Design review of a minibinder against a TumE family protein

The binder covers a stretch of beta strands and adjoining loops on a toxin-antitoxin system TumE family protein from Thermodesulfobacteriales. This surface mixes aromatic and small nonpolar side chains with lysines and arginines. All structures and binding changes described here come from a computer model's assessment of predicted interfaces, not from measurement.

Target sequence: MFYKLVKQFESIIKEYKIKDYVKFGTAQKLIAEIKFIDDSVLYIKEYIFTDGRRKYAFHWQNKKGQMIIRWDNSPHHSYLKTFPHHKHLGGEIQESKEIYLPEIFNFIYKRISNLKNGAET

Starting binder, 85 residues: QPKSAEELFNLEAGYKLSPKQREYVDKLASIAAGEKDDGDGDDGGEDKVEKAFAKLKTDAEKLAYLLRHFPEVAKQLAEAIRAEQ

This is the structural model for those sequences.
């Protein structure tokens, strides 16, 4: 799946690195980084544990290293309707459904494409 | 409560894993270390588990570590090892 997404979105990807990938039955670990054509970076951590629980953190930052948005499911925000799933945006913690890499790539694609289109007008 | 590593894995002094079984142990330990990652990425909890595991000298010590810190992972590993035999 990861390689399929990189190929699908190759028009906005400058380079990527798989730092660690481990699979044992249905359990898995993916640690990766993607640099986009605007020099923003997505840091990917995704685990499927042996009991089927999923843990993830997707951190997107601009070329200056400042967070644009982060999605994760760490169990620190029990007051949210979407607990444990949430996102960090604008210095705030907001509700987010459980999210997957294809949706993250689409979100980033739209943001990068909109900036390019806006610059042309 | 988890039993001793010797009881769960039917280990004796000098027990050794096959190369394939060691691969299972290393893969499961690497994945299980993620449970100690608090999601912030700079915590180093995952690295601490991997470093501690790498210092263990015997297969019995590695199995005991998994049993102590990741008992559900240790149970699944024991089942995989028995199914292989």
């Amino acid at each position: 799946m990861f390689y399929k997404l990189v190929k699908q979105f190759e028009s906005i990807i400058k380079e990527y690195k798989i730092k660690d990938y481990v699979k044992f039955g249905t359990a898995q670990k993916l640690i990766a980084e993607i640099k986009f054509i605007d020099d923003s970076v997505l840091y990917i951590k995704e685990y499927i544990f042996t009991d089927g629980r999923r843990k993830y953190a997707f951190h997107w930052q601009n070329k200056k290293g400042q967070m644009i948005i982060r999605w994760d499911n760490s169990p620190h925000h029990s007051y949210l309707k979407t607990f444990p799933h949430h996102k960090h945006l604008g210095g705030e913690i907001q509700e987010s459904k459980e999210i997957y890499l294809p949706e993250i790539f689409n979100f980033i694609y739209k943001r990068i494409s909109n900036l390019k289109n806006g610059a042309e007008t | 409560q988890p039993k001793s590593a010797e009881e769960l894995f039917n280990l004796e002094a000098g027990y050794k894993l096959s190369p394939k079984q060691r691969e299972y142990v290393d893969k499961l330990a690497s994945i299980a270390a993620g449970e100690k990652d608090d999601g912030d990425g700079d915590d180093g909890g995952e690295d601490k588990v991997e470093k501690a595991f790498a210092k263990l000298k015997t297969d019995a010590e590695k199995l005991a570590y998994l049993l102590r810190h990741f008992p559900e992972v240790a149970k699944q590993l024991a089942e995989a090892i028995r199914a292989e035999q």

At the start, the binder's helix 2 lies across target V22, F24, A27, Q28 and F49. The acidic loop that follows reaches target K45, K55 and R70, helix 3 meets target K29 and Y47, and helix 5 touches target T50. Edits always name binder residues. Each mutant is made from and compared with the reference, the best design so far, which is initially the starting binder.

Mutant 1. E35W/E46V is predicted to be severely damaging. In the reference, binder E35 rests against target F49 and forms a salt bridge with target R53, while binder E46 pairs with target K29 and hydrogen-bonds to target Y47. Neither replacement can form a salt bridge, and the model finds no reliable placement for the mutant. This pair alone cannot show which edit is responsible, and both are dropped.

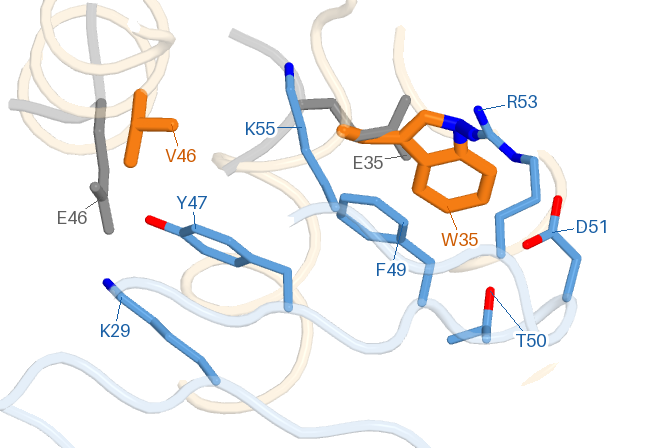
E35W/E46V near target K29, Y47, F49 and R53, with old side chains in gray, new ones in orange and target residues in blue. Throughout, dashed lines are the polar contacts of just the one model drawn; the text goes by what most predictions agree on, which may be fewer bonds.

Mutant 2. D26E is predicted to boost binding. Neither the aspartate nor the glutamate at this helix 2 position keeps a lasting hold on the target, so contacts do not explain the gain. Glutamate generally suits helices better and may steady this one. D26E enters the reference.

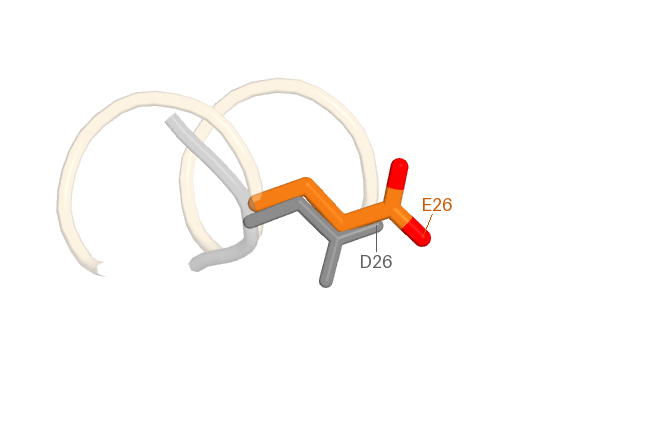
D26E, with no target residue near enough to be drawn.

Mutant 3. Y24W is predicted to be advantageous. The binder's tyrosine in helix 2 lies against target F24, and tryptophan keeps the same partner. Its larger ring system plausibly covers more of the phenylalanine. The reference now carries D26E/Y24W.

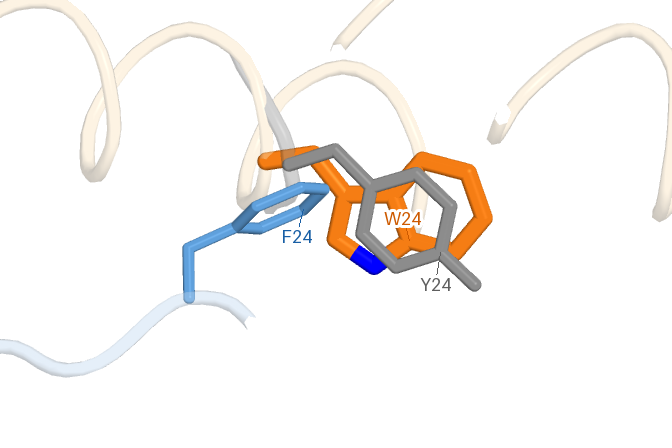
Y24W beside target F24.

Mutant 4. E46V is predicted to be tolerated, with no clear change in binding. Valine gives up the helix 3 links to target K29 and Y47. Elsewhere, binder D43 gains a salt bridge with target K45 and binder E35 a backbone hydrogen bond to target K55, which may compensate. Although the reference has changed since mutant 1, this points to E35W as the likelier cause of that loss. E46V is not adopted here.

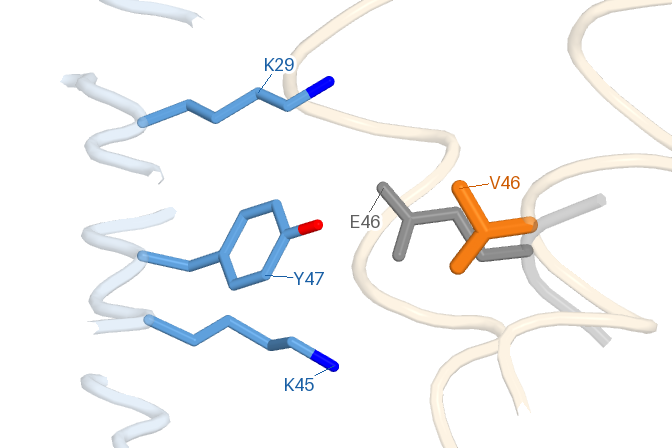
E46V with target K29, K45 and Y47.

Mutant 5. K27L is predicted to diminish binding sharply. Leucine touches target V22 just as the binder's lysine does, while farther away binder G39 loses its backbone hydrogen bond to target R70. The local contacts do not account for so large an effect, though the lysine's reach or charged tip may matter. The reference keeps K27.

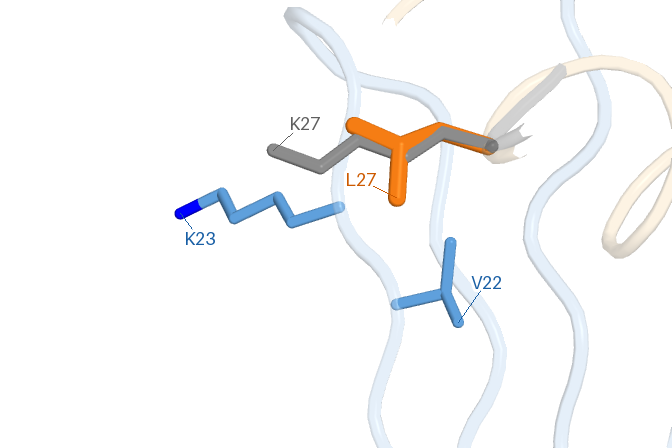
K27L next to target V22 and K23.

Mutant 6. For V73D, the predicted effect is neutral. The valine in binder helix 5 only grazes target T50, whereas aspartate hydrogen-bonds to it. Binder S30 also gains a backbone hydrogen bond to target K29, and binder L77 meets target F24. These additions bring no net benefit, perhaps because a bond at the rim competes with water, and the edit is left out.

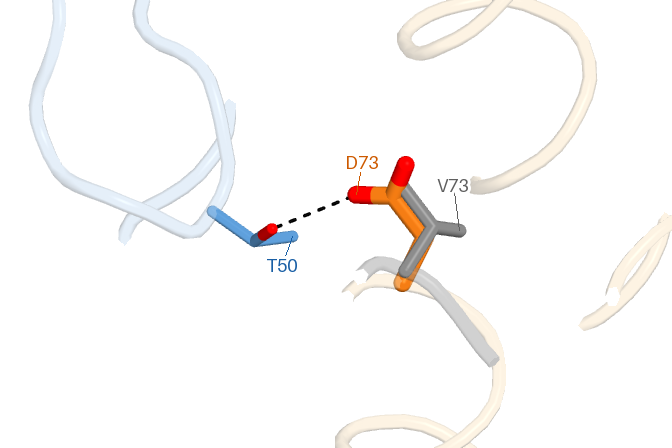
V73D beside target T50.

Mutant 7. L28N is predicted to be highly damaging. Binder L28 joins W24 in covering target F24, and with asparagine there the model cannot settle on a bound arrangement. A small polar amide is probably a poor partner for that aromatic ring, and it is also less at home in a helix. L28 stays.

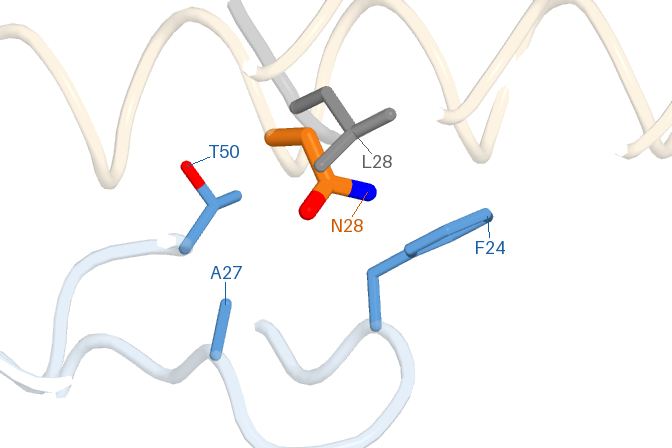
L28N, with the mutant laid onto the earlier design's pose, near target F24, A27 and T50.

Mutant 8. K27R is predicted to leave binding about the same. Arginine preserves the contact with target V22 and adds a hydrogen bond to the backbone of target K23, while binder S30 gains a backbone bond to target K29. Read alongside K27L, this suggests that the position suits a long side chain with a positive tip. The reference is unchanged.

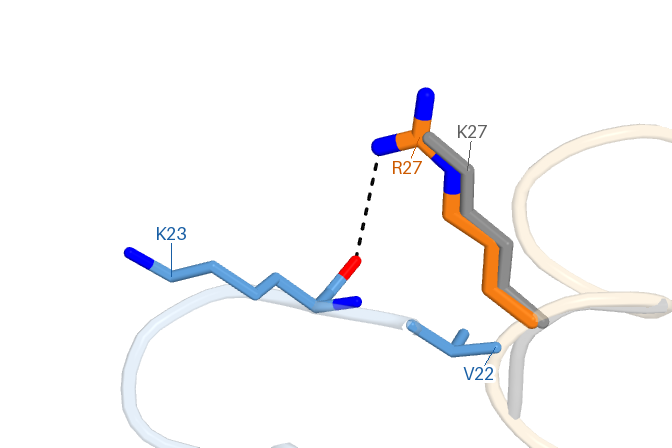
K27R next to target V22 and K23.

Mutant 9. The predicted effect of I31F is strongly negative. Binder I31 nestles among target V22, A27 and Q28, and the phenylalanine mutant has no dependable docked position. Both side chains are hydrophobic, so the likely problem is shape, with a rigid ring too large for the space. I31 is retained.

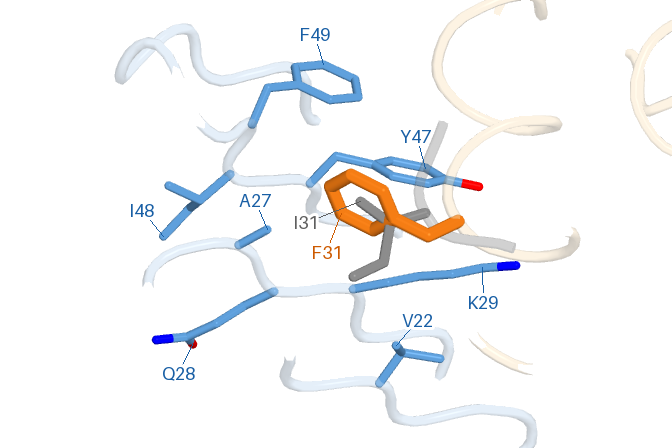
I31F among target V22, A27, Q28 and nearby strand residues.

Mutant 10. W24Q/D37I is predicted to diminish binding. Glutamine still touches target F24 but offers it no aromatic face. In the binder's loop, isoleucine trades the salt bridge with target K45 for nonpolar contact with target K45, Y47 and K55, keeping the backbone bond to K55. Other contacts shift too: binder E46 loses target K29 and Y47, and binder D38 gains a hydrogen bond to target H76. Mutant 3 makes the loss of tryptophan a plausible cause, but the edits are not separated, and neither is kept.

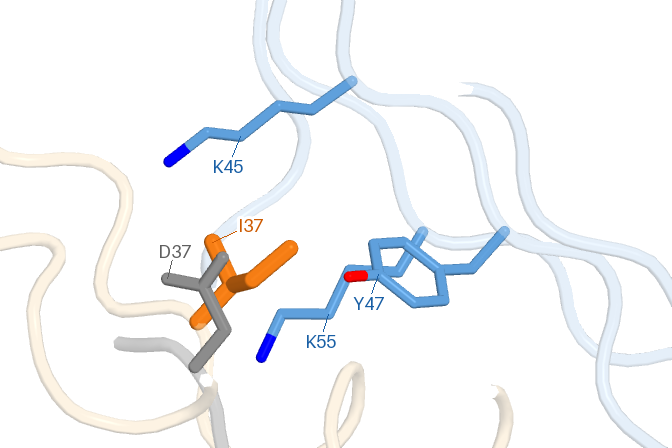
D37I with target K45, Y47 and K55.

Mutant 11. E50P is predicted to be very damaging. The salt bridge from binder E50 to target K29 disappears, as do the links from binder E46 to target K29 and Y47. Binder D47 picks up hydrogen bonds to those same residues without rescuing the design. Proline probably distorts helix 3, so the loss cannot be assigned to charge alone. E50 stays.

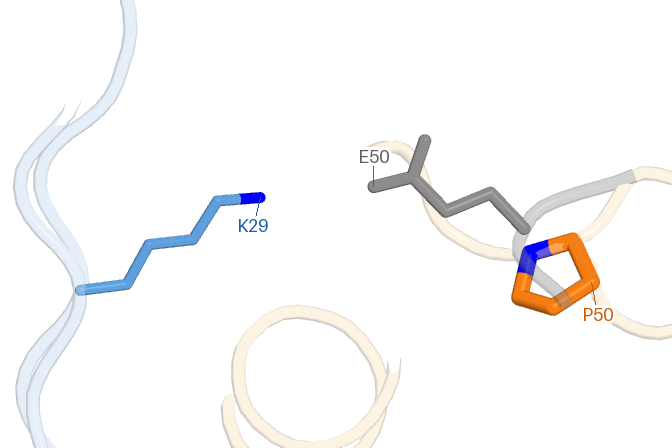
E50P beside target K29.

Mutant 12. D37F/E46V is predicted to be advantageous. Phenylalanine gives up the salt bridge with target K45 but spreads across target K45, Y47, K55, Y56 and A57, retaining the backbone bond to K55. Binder D38 gains hydrogen bonds to target S74 and H76, and binder E35 takes over from G34 in a backbone bond to target K55. The new valine only brushes target Y47. Because E46V alone is neutral on the same reference, D37F probably drives the gain, its ring fitting against the tyrosine and the nonpolar stems of the lysines. Both edits join the reference.

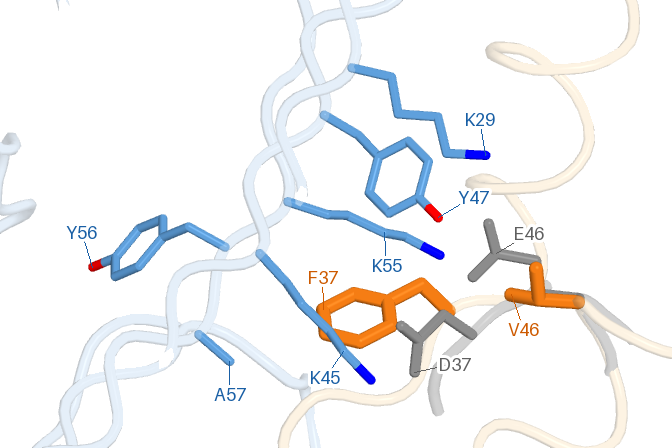
D37F/E46V with target K29, K45, Y47, K55, Y56 and A57.

Mutant 13. K16E/V73D is predicted to be tolerated, without a clear gain. Binder position 16, in a loop, stays clear of the target with either charge. Binder D73 again hydrogen-bonds to target T50, while binder I31 and L77 add contacts with target K23 and F24, respectively. Neither edit is carried forward.

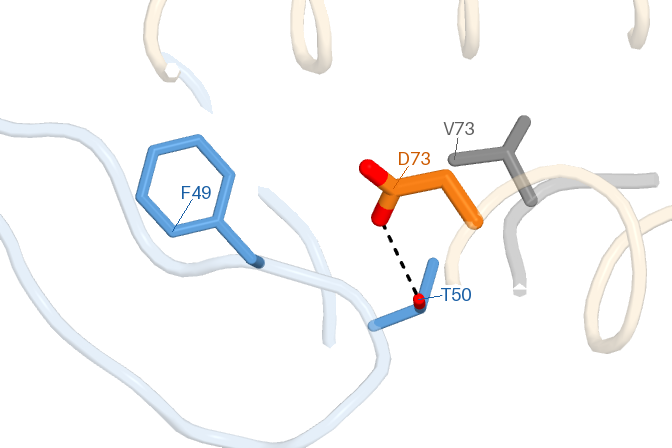
V73D near target F49 and T50.

Mutant 14. V73D alone is predicted to make no real difference on this reference either. It reproduces the hydrogen bond to target T50 and the added contacts of mutant 13, which implies that K16E contributes little there. The reference keeps V73.

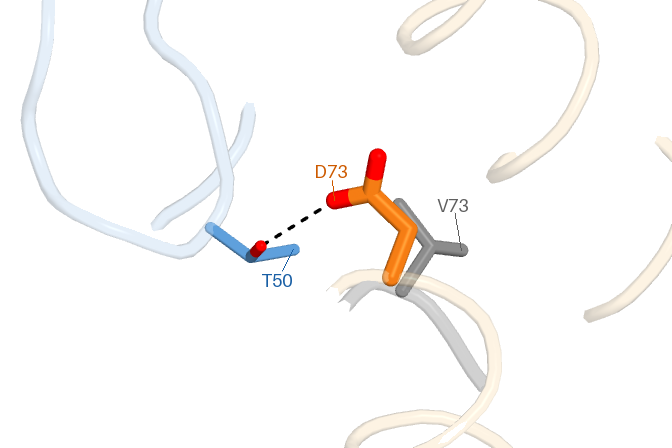
V73D with target T50.

Mutant 15. For F37I/G39D, the predicted effect is negative. Isoleucine holds on to target Y47 and K55 but loses target K45, Y56 and A57. Binder G39 makes backbone hydrogen bonds to target R70 and S74, whereas aspartate merely leans on target H76, and binder D38 and D40 also lose bonds to target S74. Reduced coverage at position 37 and the loss of glycine's backbone freedom could each contribute. Both edits are discarded.

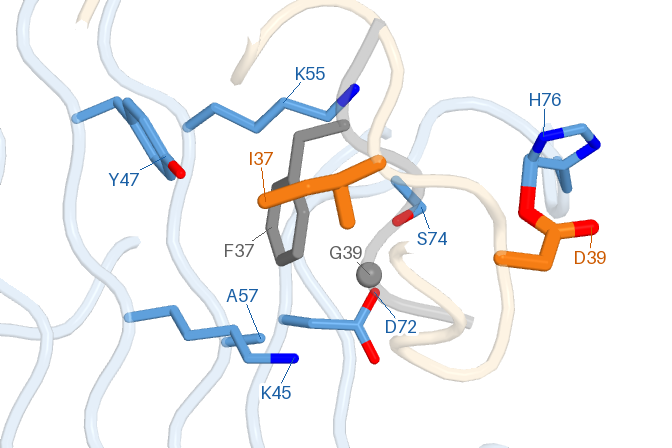
F37I/G39D with target K45, Y47, K55, A57, S74 and H76.

Mutant 16. G34W/D38N is predicted to diminish binding drastically, and no credible complex emerges. Binder G34 in helix 2 just skims target Y47, F49 and K55, so there may be little room for tryptophan. Binder D38 hydrogen-bonds to target S74 and H76, and removing its charge could weaken those links. Neither edit is isolated or kept.

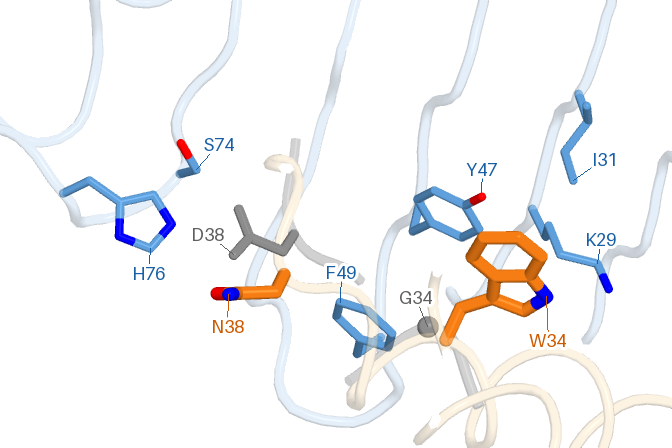
G34W/D38N near target Y47, F49, S74 and H76.

Mutant 17. E72K is predicted to be tolerated, leaving binding essentially unchanged. The glutamate in binder helix 5 has only a glancing contact with target T50, and lysine has a similarly faint one with target D51. The position seems too peripheral for its charge to matter, and E72 stays.

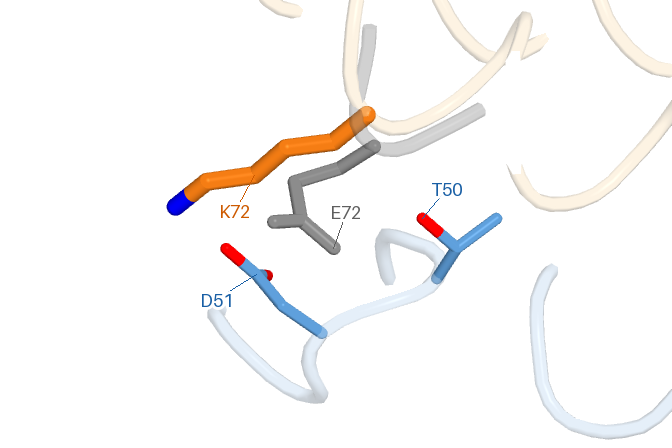
E72K near target T50 and D51.

Mutant 18. L28F/D38Q is predicted to be damaging. Phenylalanine fails to maintain the leucine's contact with target F24, and the longer, neutral glutamine only brushes target S74 and H76, where aspartate forms hydrogen bonds. Binder G39 and D40 lose their backbone bonds to target S74, although D40 is also relieved of a close like-charge approach to target D72. With both patches disturbed, the cost cannot be apportioned, and the reference stands.

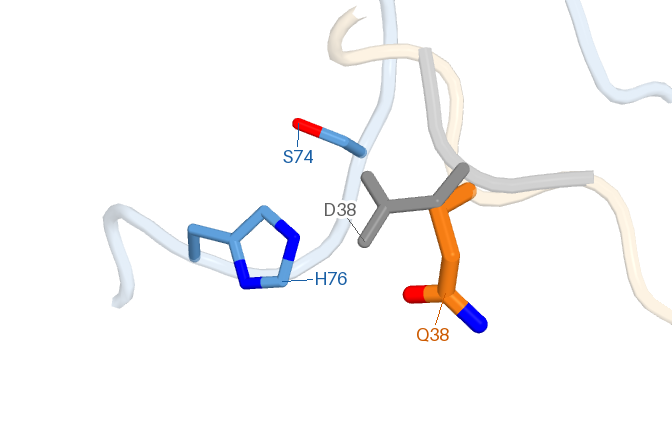
D38Q beside target S74 and H76.

Mutant 19. The predicted effect of S30P is heavily negative. Proline removes the serine's hydrogen bond to target K29 and probably bends binder helix 2. Binder I31 gains contact with target F49, but binder D40 loses its hold on target S74 and H77, suggesting that the disturbance spreads into the loop. S30 is retained.

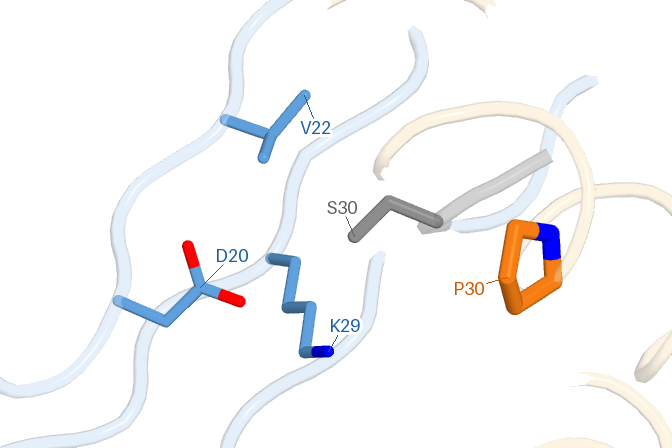
S30P with target D20, V22 and K29.

The best design overall is mutant 12, which carries Y24W/D26E/D37F/E46V. It has a confidently modelled interface and is predicted to bind far better than the starting binder.

Final binder sequence: QPKSAEELFNLEAGYKLSPKQREWVEKLASIAAGEKFDGDGDDGGVDKVEKAFAKLKTDAEKLAYLLRHFPEVAKQLAEAIRAEQ

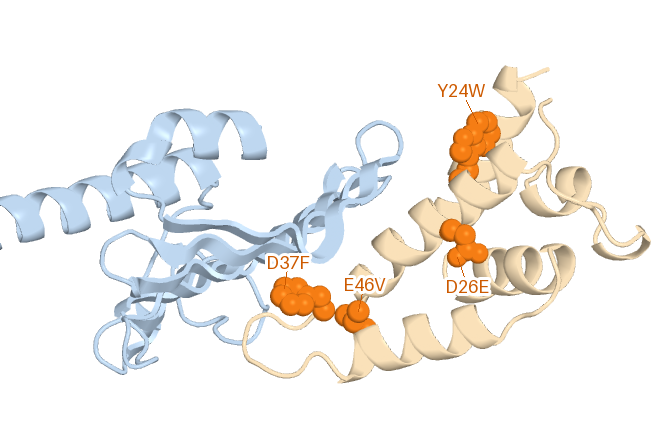
The whole final complex, with the target in pale blue, the binder in pale orange and side chains that differ from the start as orange spheres.

Against this target, the predictions favor an intact helix 2 with well-fitted hydrophobic side chains: tryptophan at binder position 24 and leucine at 28 over target F24, and isoleucine at 31 against target V22, A27 and Q28. They favor lysine or arginine at binder 27 and, for reasons outside the contacts, glutamate at 26. In the loop they favor phenylalanine at 37, over target Y47 and its neighbors. On less direct evidence, they support keeping binder G34, E35 beside target F49 and R53, and the D38 to D40 stretch that bonds to the region around target S74 and H76. Binder S30 and E50 supply polar partners for target K29, though only proline is tried in their place.

The predictions argue against proline at binder 30 or 50, leucine at 27, asparagine at 28 and a ring at 31, and probably against tryptophan at 34 or 35. The edits tried at binder 16, 46, 72 and 73 appear to matter little by themselves, and an extra hydrogen bond at the rim brings no predicted gain.